# Fitting a nanobody to the surface of YutE

A helical protein surface poses an awkward chemical problem. Flexible, charged side chains stand among small nonpolar patches, and a binder must cover the patches without stripping water from charges it cannot pair. The target here is the putative RNase YutE, possibly a single domain of it, and the binder is a 112-residue nanobody.

Target sequence: MYFVDRSKIEKTLGFFEHQLALFDSQTDWQSEIGELALQRIGHLLIECILDTGNDMIDGFIMRDPGSYDDIMDILVDEKVVTEKEGDELKKLIAYRKTLVQQYLLADSGELYRLIKAHQTALQDFPKRIRSYLETELGPVSAFK

Starting nanobody: EVQLVESGGGLVQAGGSLRLSCVASGITISNAFMAWYRQPPGNERDWVATIYGNVPAYADSVKGRFTVSRDNAKNTLYLQMNSLEPEDTATYYCWDFEDDIWGQGTLVTVSS

Predicted starting complex, target first:
């Protein structure tokens, strides 16, 4: 018995895609303002992944996560994302602690390289979510 | 009643151009977070472009070829599509973030 808020998930994915495209549209993040913008974009990418994951877990009545990493493990176990994608996304999610709790240690160059290294997994994440939703719940615009 | 109505689709040769329109009613789209998506035949809906305020963003596959814009006076969102390729064949949808409203779609077919 599923209660999935597809509207909320789709809004989160749309925002995520916009943030990822903003990241890709800029070539120089080295100014003081640029570094702050990159850190905020990275943080938003992480939050969107976690929020989407929680909404999937809650809506499909999956097991409860014990940590942020566990959210990705659950999505892998349920075959929402691949194991490789889950591992890559967890590496980005792990940087959340630095951005939130250890912000004096945040290194925008390191964050930039981390996002670039996993860019394909980030680009594919919305596609994996939408594919799972369509398979389990059917298309959004089936017939007129 | 909030509606989005897309138009401007059709058959075009590869290398050609089309401009899609999305006319909004029941809401004002100036400064709104709006998007274009497309669904190729037999495939899932793919993100194409967003615009939030005056800041556009584009999928890699359309960068440099497609331009999103809006006309506040006409309450209309546009997608200018240049250098079209057969892979751009899809039904194109306009989407409004605030209300989570989709249009009915407009079909674009690019022939080789």
């Amino acid at each position: 018995m599923y209660f999935v808020d597809r509207s909320k998930i789709e809004k989160t994915l749309g925002f995520f895609e916009h943030q990822l495209a903003l990241f890709d549209s800029q070539t120089d993040w080295q100014s003081e303002i640029g570094e702050l913008a990159l850190q905020r974009i990275g943080h938003l990418l992480i939050e969107c992944i976690l929020d989407t994951g929680n909404d999937m877990i809650d809506g499909f009545i999956m097991r409860d996560p014990g940590s942020y990493d566990d959210i990705m493990d659950i999505l892998v176990d349920e075959k929402v994302v691949t194991e490789k994608e889950g591992d890559e996304l967890k590496k980005l999610i792990a940087y959340r602690k630095t951005l939130v709790q250890q912000y004096l240690l945040a290194d925008s160059g390191e964050l930039y390289r981390l996002i670039k290294a996993h860019q394909t997994a980030l680009q594919d994440f919305p596609k994996r979510i939408r594919s799972y939703l369509e398979t389990e719940l059917g298309p959004v615009s089936a017939f007129k | 009643e909030v509606q989005l109505v897309e138009s401007g689709g059709g058959l075009v040769q590869a290398g050609g151009s089309l401009r899609l329109s999305c006319v909004a009613s029941g809401i004002t789209i100036s400064n709104a977070f709006m998007a274009w998506y497309r669904q190729p035949p037999g495939n899932e809906r793919d993100w194409v472009a967003t615009i939030y305020g005056n800041v556009p963003a584009y999928a890699d596959s359309v960068k440099g070829r497609f331009t999103v814009s809006r006309d506040n006076a006409k309450n209309t969102l546009y997608l200018q599509m240049n250098s079209l390729e057969p892979e751009d064949t899809a039904t194109y949808y306009c989407w409004d973030f605030e209300d989570d409203i989709w249009g009915q779609g407009t079909l674009v077919t690019v022939s080789s």

All structures and effects here come from computation, and none from experiment. Residues are numbered sequentially along each chain, without an antibody numbering scheme. Each mutant is compared with the parent sequence, meaning the best design so far.

## The binder's CDR loops

The first mutant carries Y52L and V55L in CDR2. The starting nanobody has no reliable placement on the target, so neither old residue has known partners. In the computational screen, the pair is predicted to weaken binding. The mutant is just as hard to place, leaving no contacts to explain the result.

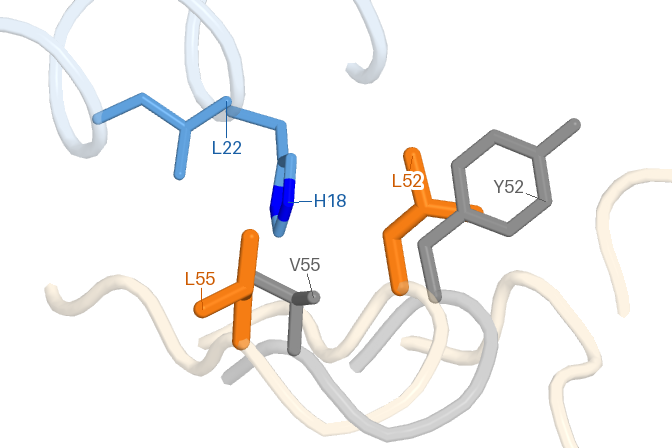
Y52L and V55L are shown with target H18 and L22, with old side chains in gray, new ones in orange and target residues in blue. Here and below, any dashes link polar atoms that lie close in one sampled model; the description keeps to bonds found in a majority of the models.

Next come A57Y in CDR2 and F97W in CDR3, two enlargements of residues with no assignable contacts. The predicted verdict is an impaired binder. The added aromatic surface brings no dependable pose.

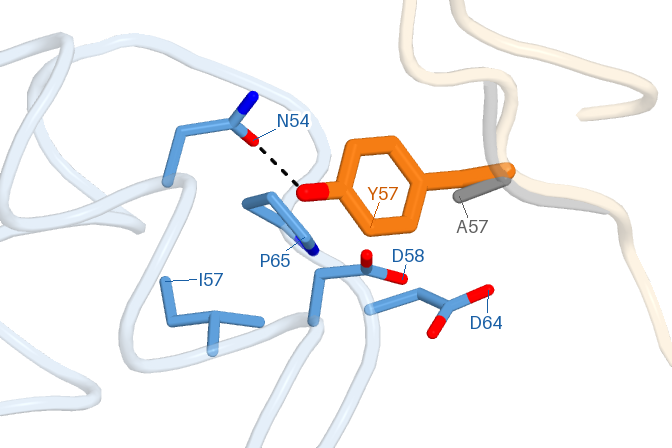
A57Y is shown with target N54, I57, D58, D64 and P65, the old binder laid onto the new pose.

F33V removes a ring from CDR1 and is paired with V55L, again with the old partners unknown. This is likely a poorer binder than the parent sequence. Its position on the target remains uncertain, and so does the cause.

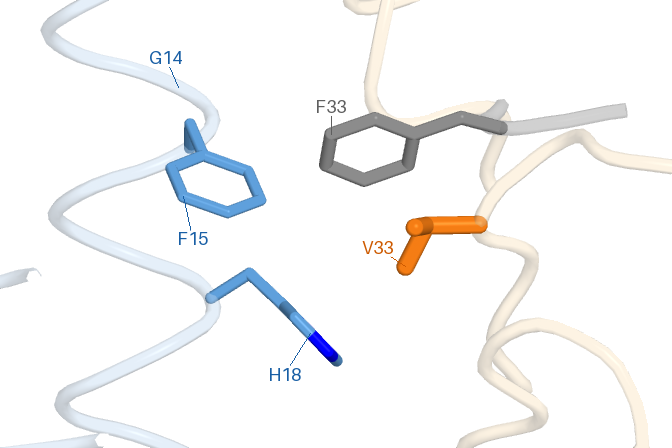
F33V is shown with target G14, F15 and H18.

F33M and A57S introduce a flexible chain and a small hydroxyl into the same unplaced parent. The computed outcome for binding is a decline. No trustworthy contacts emerge, and the starting sequence remains the parent.

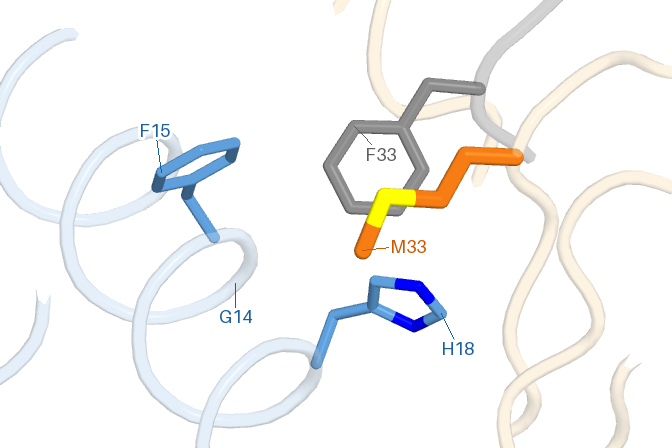
F33M is shown with target G14, F15 and H18.

Y52K, A57L and E98T alter CDR2 and CDR3 together, at positions still without known partners. When they are introduced, the modelled complex is much tighter, and all three are carried forward. The binder now has a defined pose: L57 rests against target A21 and L22, K52 grazes target H18, and the backbone of T98 hydrogen-bonds to target K11. Leucine plausibly suits that nonpolar patch because it reaches farther than alanine, although no single replacement can take the credit.

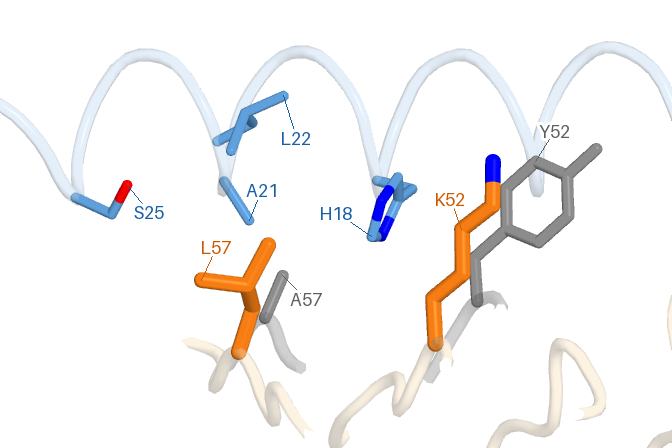
A57L and Y52K are shown with target H18, A21, L22 and S25.

## The helix face from target K11 to L22

In the new parent sequence, binder T50 lies against target H18 and hydrogen-bonds to it, while binder I101 has no consistent partner. The replacements T50R and I101A are predicted to weaken binding sharply. The mutant loses its defined pose. A long, charged arginine may not fit where a compact threonine meets the histidine, but I101A could also contribute.

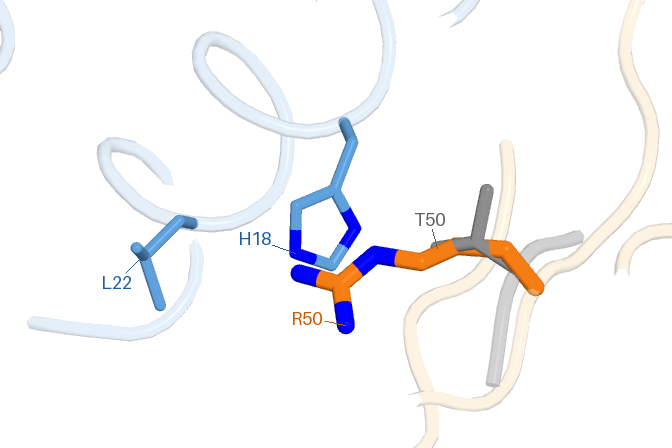
T50R is shown with target H18 and L22, the mutant laid onto the parent's pose.

F97Y and I101V both fall in CDR3. Binder F97 touches target K11 and F15 and makes a backbone hydrogen bond to K11, whereas I101 has no regular contact. The modelled verdict is an impaired binder. Y97 keeps both packing partners but loses the hydrogen bond, V101 finds no steady partner, and binder K52 settles against target H18. These small, mixed shifts do not clearly explain the decline.

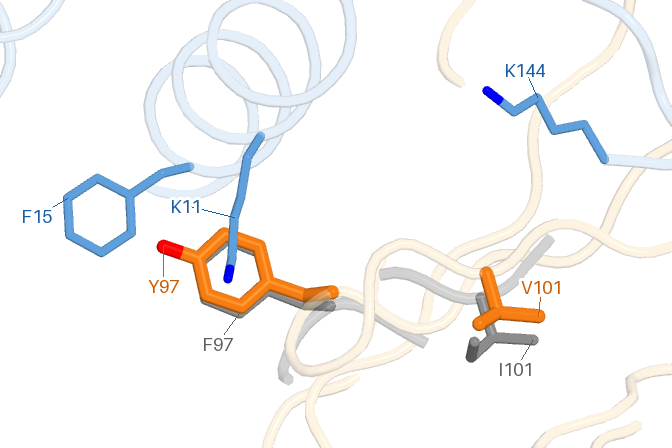
F97Y and I101V are shown with target K11, F15 and K144.

F33S and L57E put polar groups in place of the binder's ring against target H18 and its leucine against target A21 and L22. The result is likely a far poorer binder than the parent sequence. It can no longer be placed reliably. Serine probably leaves the histidine uncovered, and glutamate would bring a charge to a patch that cannot neutralize it.

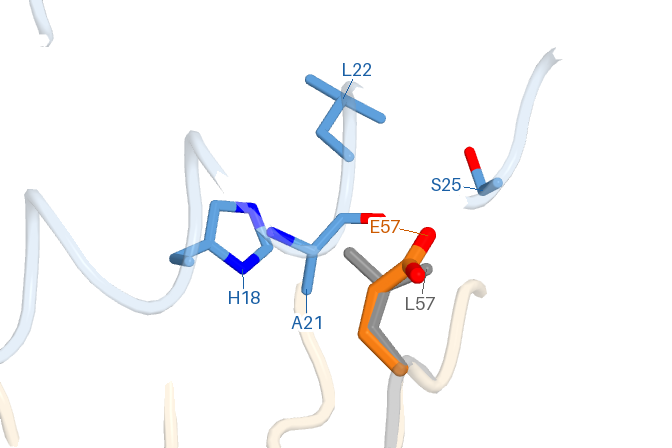
L57E is shown with target H18, A21, L22 and S25, the mutant laid onto the parent's pose.

T50L and K52T change two binder neighbours of target H18: T50, which packs and hydrogen-bonds there, and K52, which only brushes it. The expected outcome for binding is a steep decline. No convincing pose survives. Leucine branches farther from the backbone than threonine and may fit badly, or the shorter side chain at 52 may be responsible.

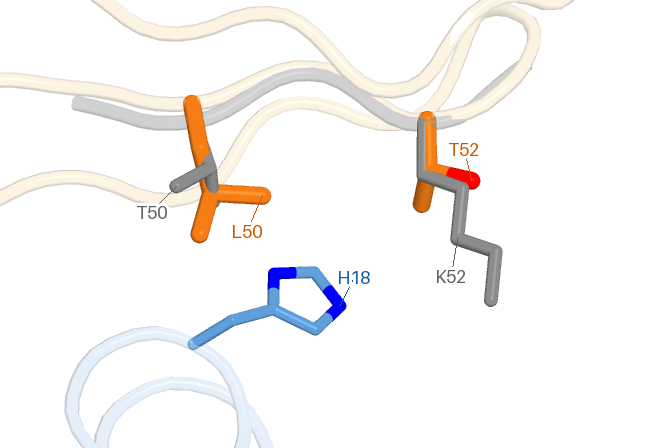
T50L and K52T are shown with target H18, the mutant laid onto the parent's pose.

F33S returns with L57V, again altering the ring on target H18 and the leucine on target A21 and L22. With these replacements, the modelled complex is much weaker. The pose is lost even though position 57 stays nonpolar. That casts suspicion on the shared F33S, though valine may also be too short for its patch.

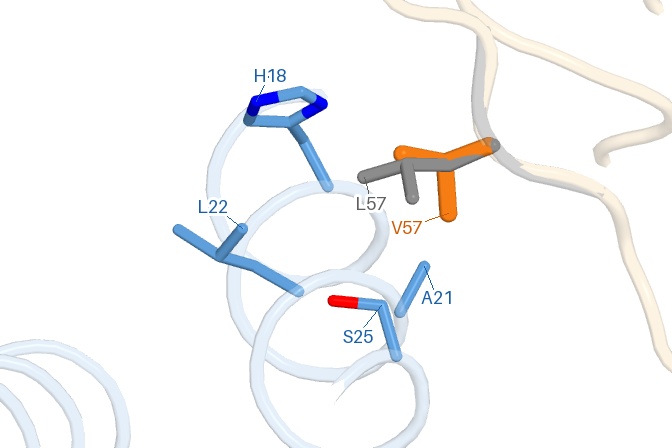
L57V is shown with target H18, A21, L22 and S25, the mutant laid onto the parent's pose.

## CDR3 and the target's polar edge

F97Y is now paired with T98E, which restores the starting glutamate. Both old residues make backbone hydrogen bonds to target K11, and F97 also lies against K11 and F15. The screen predicts stronger binding, so this mutant becomes the parent sequence. E98 keeps its backbone bond, while Y97 retains only the packing on K11. Elsewhere in the binder, F33 gains target F15, K52 packs against target H18, and Y37 hydrogen-bonds to target R130.

The benefit may come from a small reseating of the whole interface. Since F97Y fares worse alongside I101V, its companion replacement seems to matter.

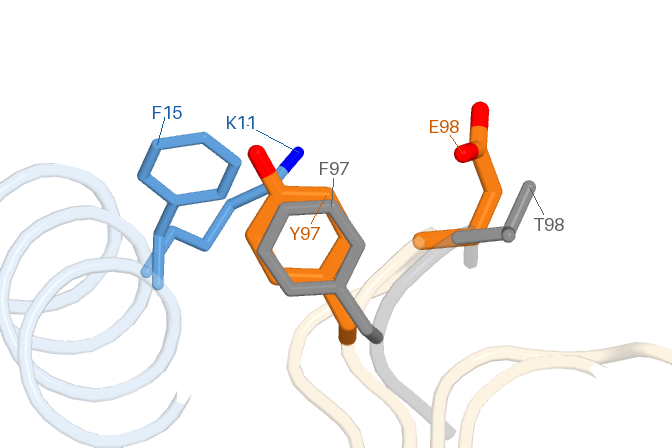
F97Y and T98E are shown with target K11 and F15.

The next mutant combines K52Q, L57A and D100N. In the parent, binder K52 meets target H18, L57 covers target H18, A21 and L22, and D100 touches target S7 and K11, hydrogen-bonding to S7. The predicted verdict is a severely impaired binder. Q52 and A57 make only glancing contact, although N100 still bonds to S7 and Y97 regains its backbone bond to K11. The binder's framework also loses hydrogen bonds from Y37 and Q39 to target R130 and E134, and W102 leaves target V140. Thinner packing in CDR2, or the loss of a negative charge beside K11, may loosen the fit well beyond the replaced residues.

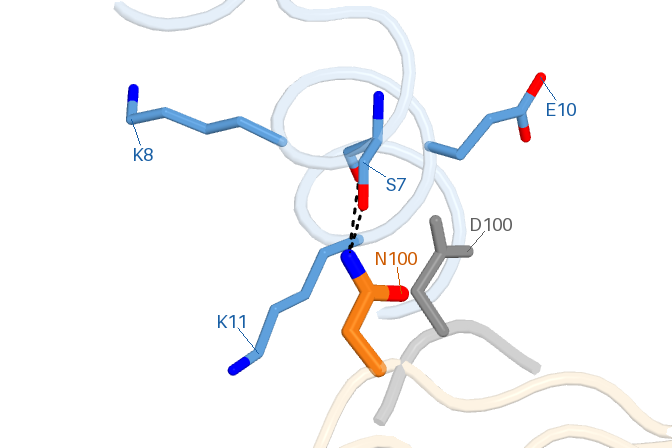
D100N is shown with target S7, K8, E10 and K11.

F33L, T50D and D100E alter the binder's ring on target F15 and H18, its hydrogen bond to H18, and its aspartate beside target S7 and K11. This is likely a much poorer binder than the parent sequence. With no credible pose left, the causes cannot be separated, but burying a new charge at position 50 could be costly.

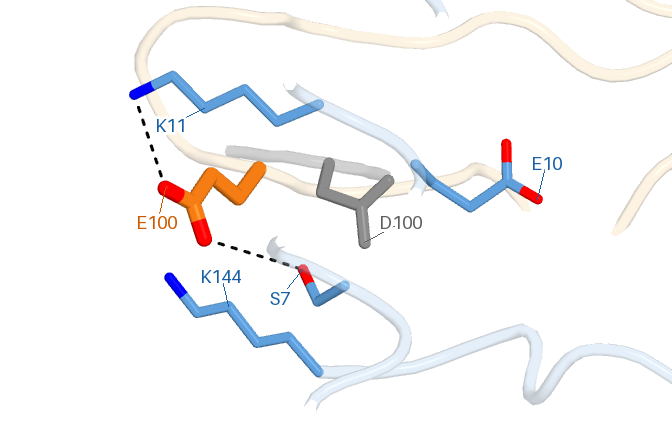
D100E is shown with target S7, E10, K11 and K144.

F33L is then combined with D100G, again replacing the ring on target F15 and H18 and the aspartate on target S7 and K11. The computed outcome for binding is a large decline. L33 keeps H18 but misses F15, and G100 offers only a backbone hydrogen bond to S7. Binder K52 loses its packing on H18, while W102 picks up target E10. Both smaller residues probably leave too much of the helix uncovered.

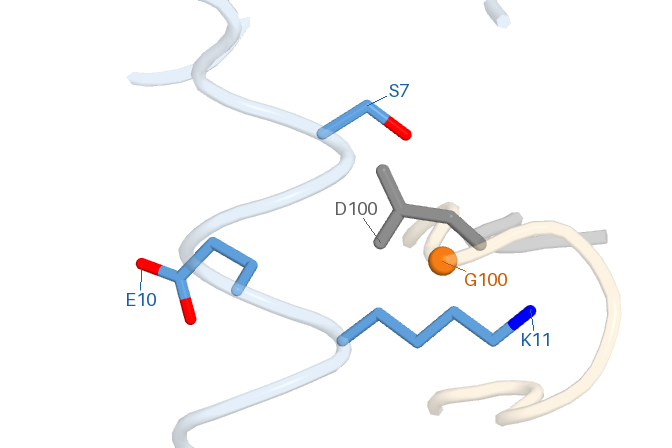
D100G is shown with target S7, E10 and K11.

## CDR2 and the adjoining framework

T50I exchanges the hydroxyl of a binder residue that packs and hydrogen-bonds with target H18, and L57Y enlarges the side chain covering target H18, A21 and L22. When both are introduced, the predicted complex is tighter, and the pair is kept. I50 gives up the hydrogen bond but lies against target E17 as well as H18, and Y57 extends to target S25. In the framework, E44 gains a salt bridge to target R128, and D46 meets target K127, though it also approaches the like charge of target E17.

Isoleucine shares threonine's branching next to the backbone, which arginine, leucine and aspartate lack, so shape may matter more here than the hydrogen bond. Tyrosine at 57 earlier accompanies a decline, with F97W in the starting sequence, so any benefit probably depends on its surroundings.

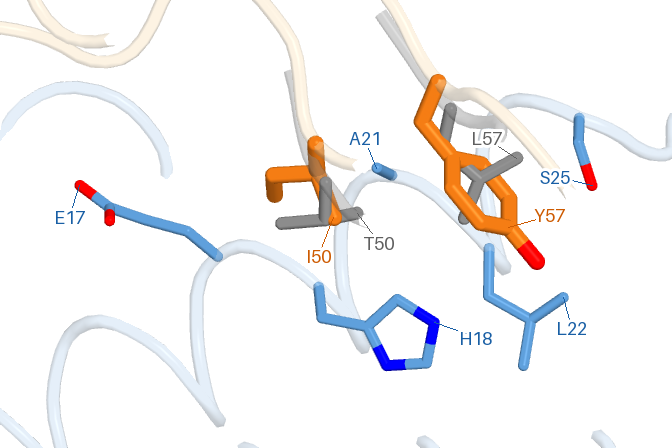
T50I and L57Y are shown with target E17, H18, A21, L22 and S25.

## What the YutE surface asks of a binder

This last mutant is the best design overall, with a confidently modelled interface and far stronger predicted binding than the start. Its net replacements are T50I, Y52K, A57Y and F97Y.

Final nanobody: EVQLVESGGGLVQAGGSLRLSCVASGITISNAFMAWYRQPPGNERDWVAIIKGNVPYYADSVKGRFTVSRDNAKNTLYLQMNSLEPEDTATYYCWDYEDDIWGQGTLVTVSS

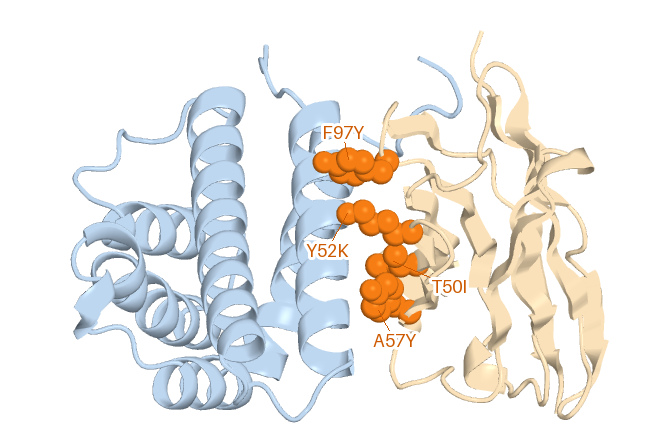
The whole final complex is shown with the target in pale blue, the binder in pale orange and side chains that differ from the start as orange spheres.

The predictions favor broad coverage of the helix around target H18. On the binder, that means phenylalanine at 33 spanning target F15 and H18, a compact branched residue at 50, lysine at 52, and leucine or tyrosine at 57 over target A21 and L22. In CDR3, they favor an aromatic ring at 97 against target K11 and F15, a backbone hydrogen bond from 98 to K11, and aspartate at 100, which bonds to target S7 and forms a salt bridge with target K144.

The framework supplies a polar rim, with binder Y37 bonding to target E17 and R130, Q39 to target E134, and the acidic E44 and D46 pairing with target R128 and K127. The models argue against giving up the ring at 33, placing a charge at 50 or 57, shrinking 57, or replacing D100. Because every mutant changes several residues at once, these preferences are inferences from combinations.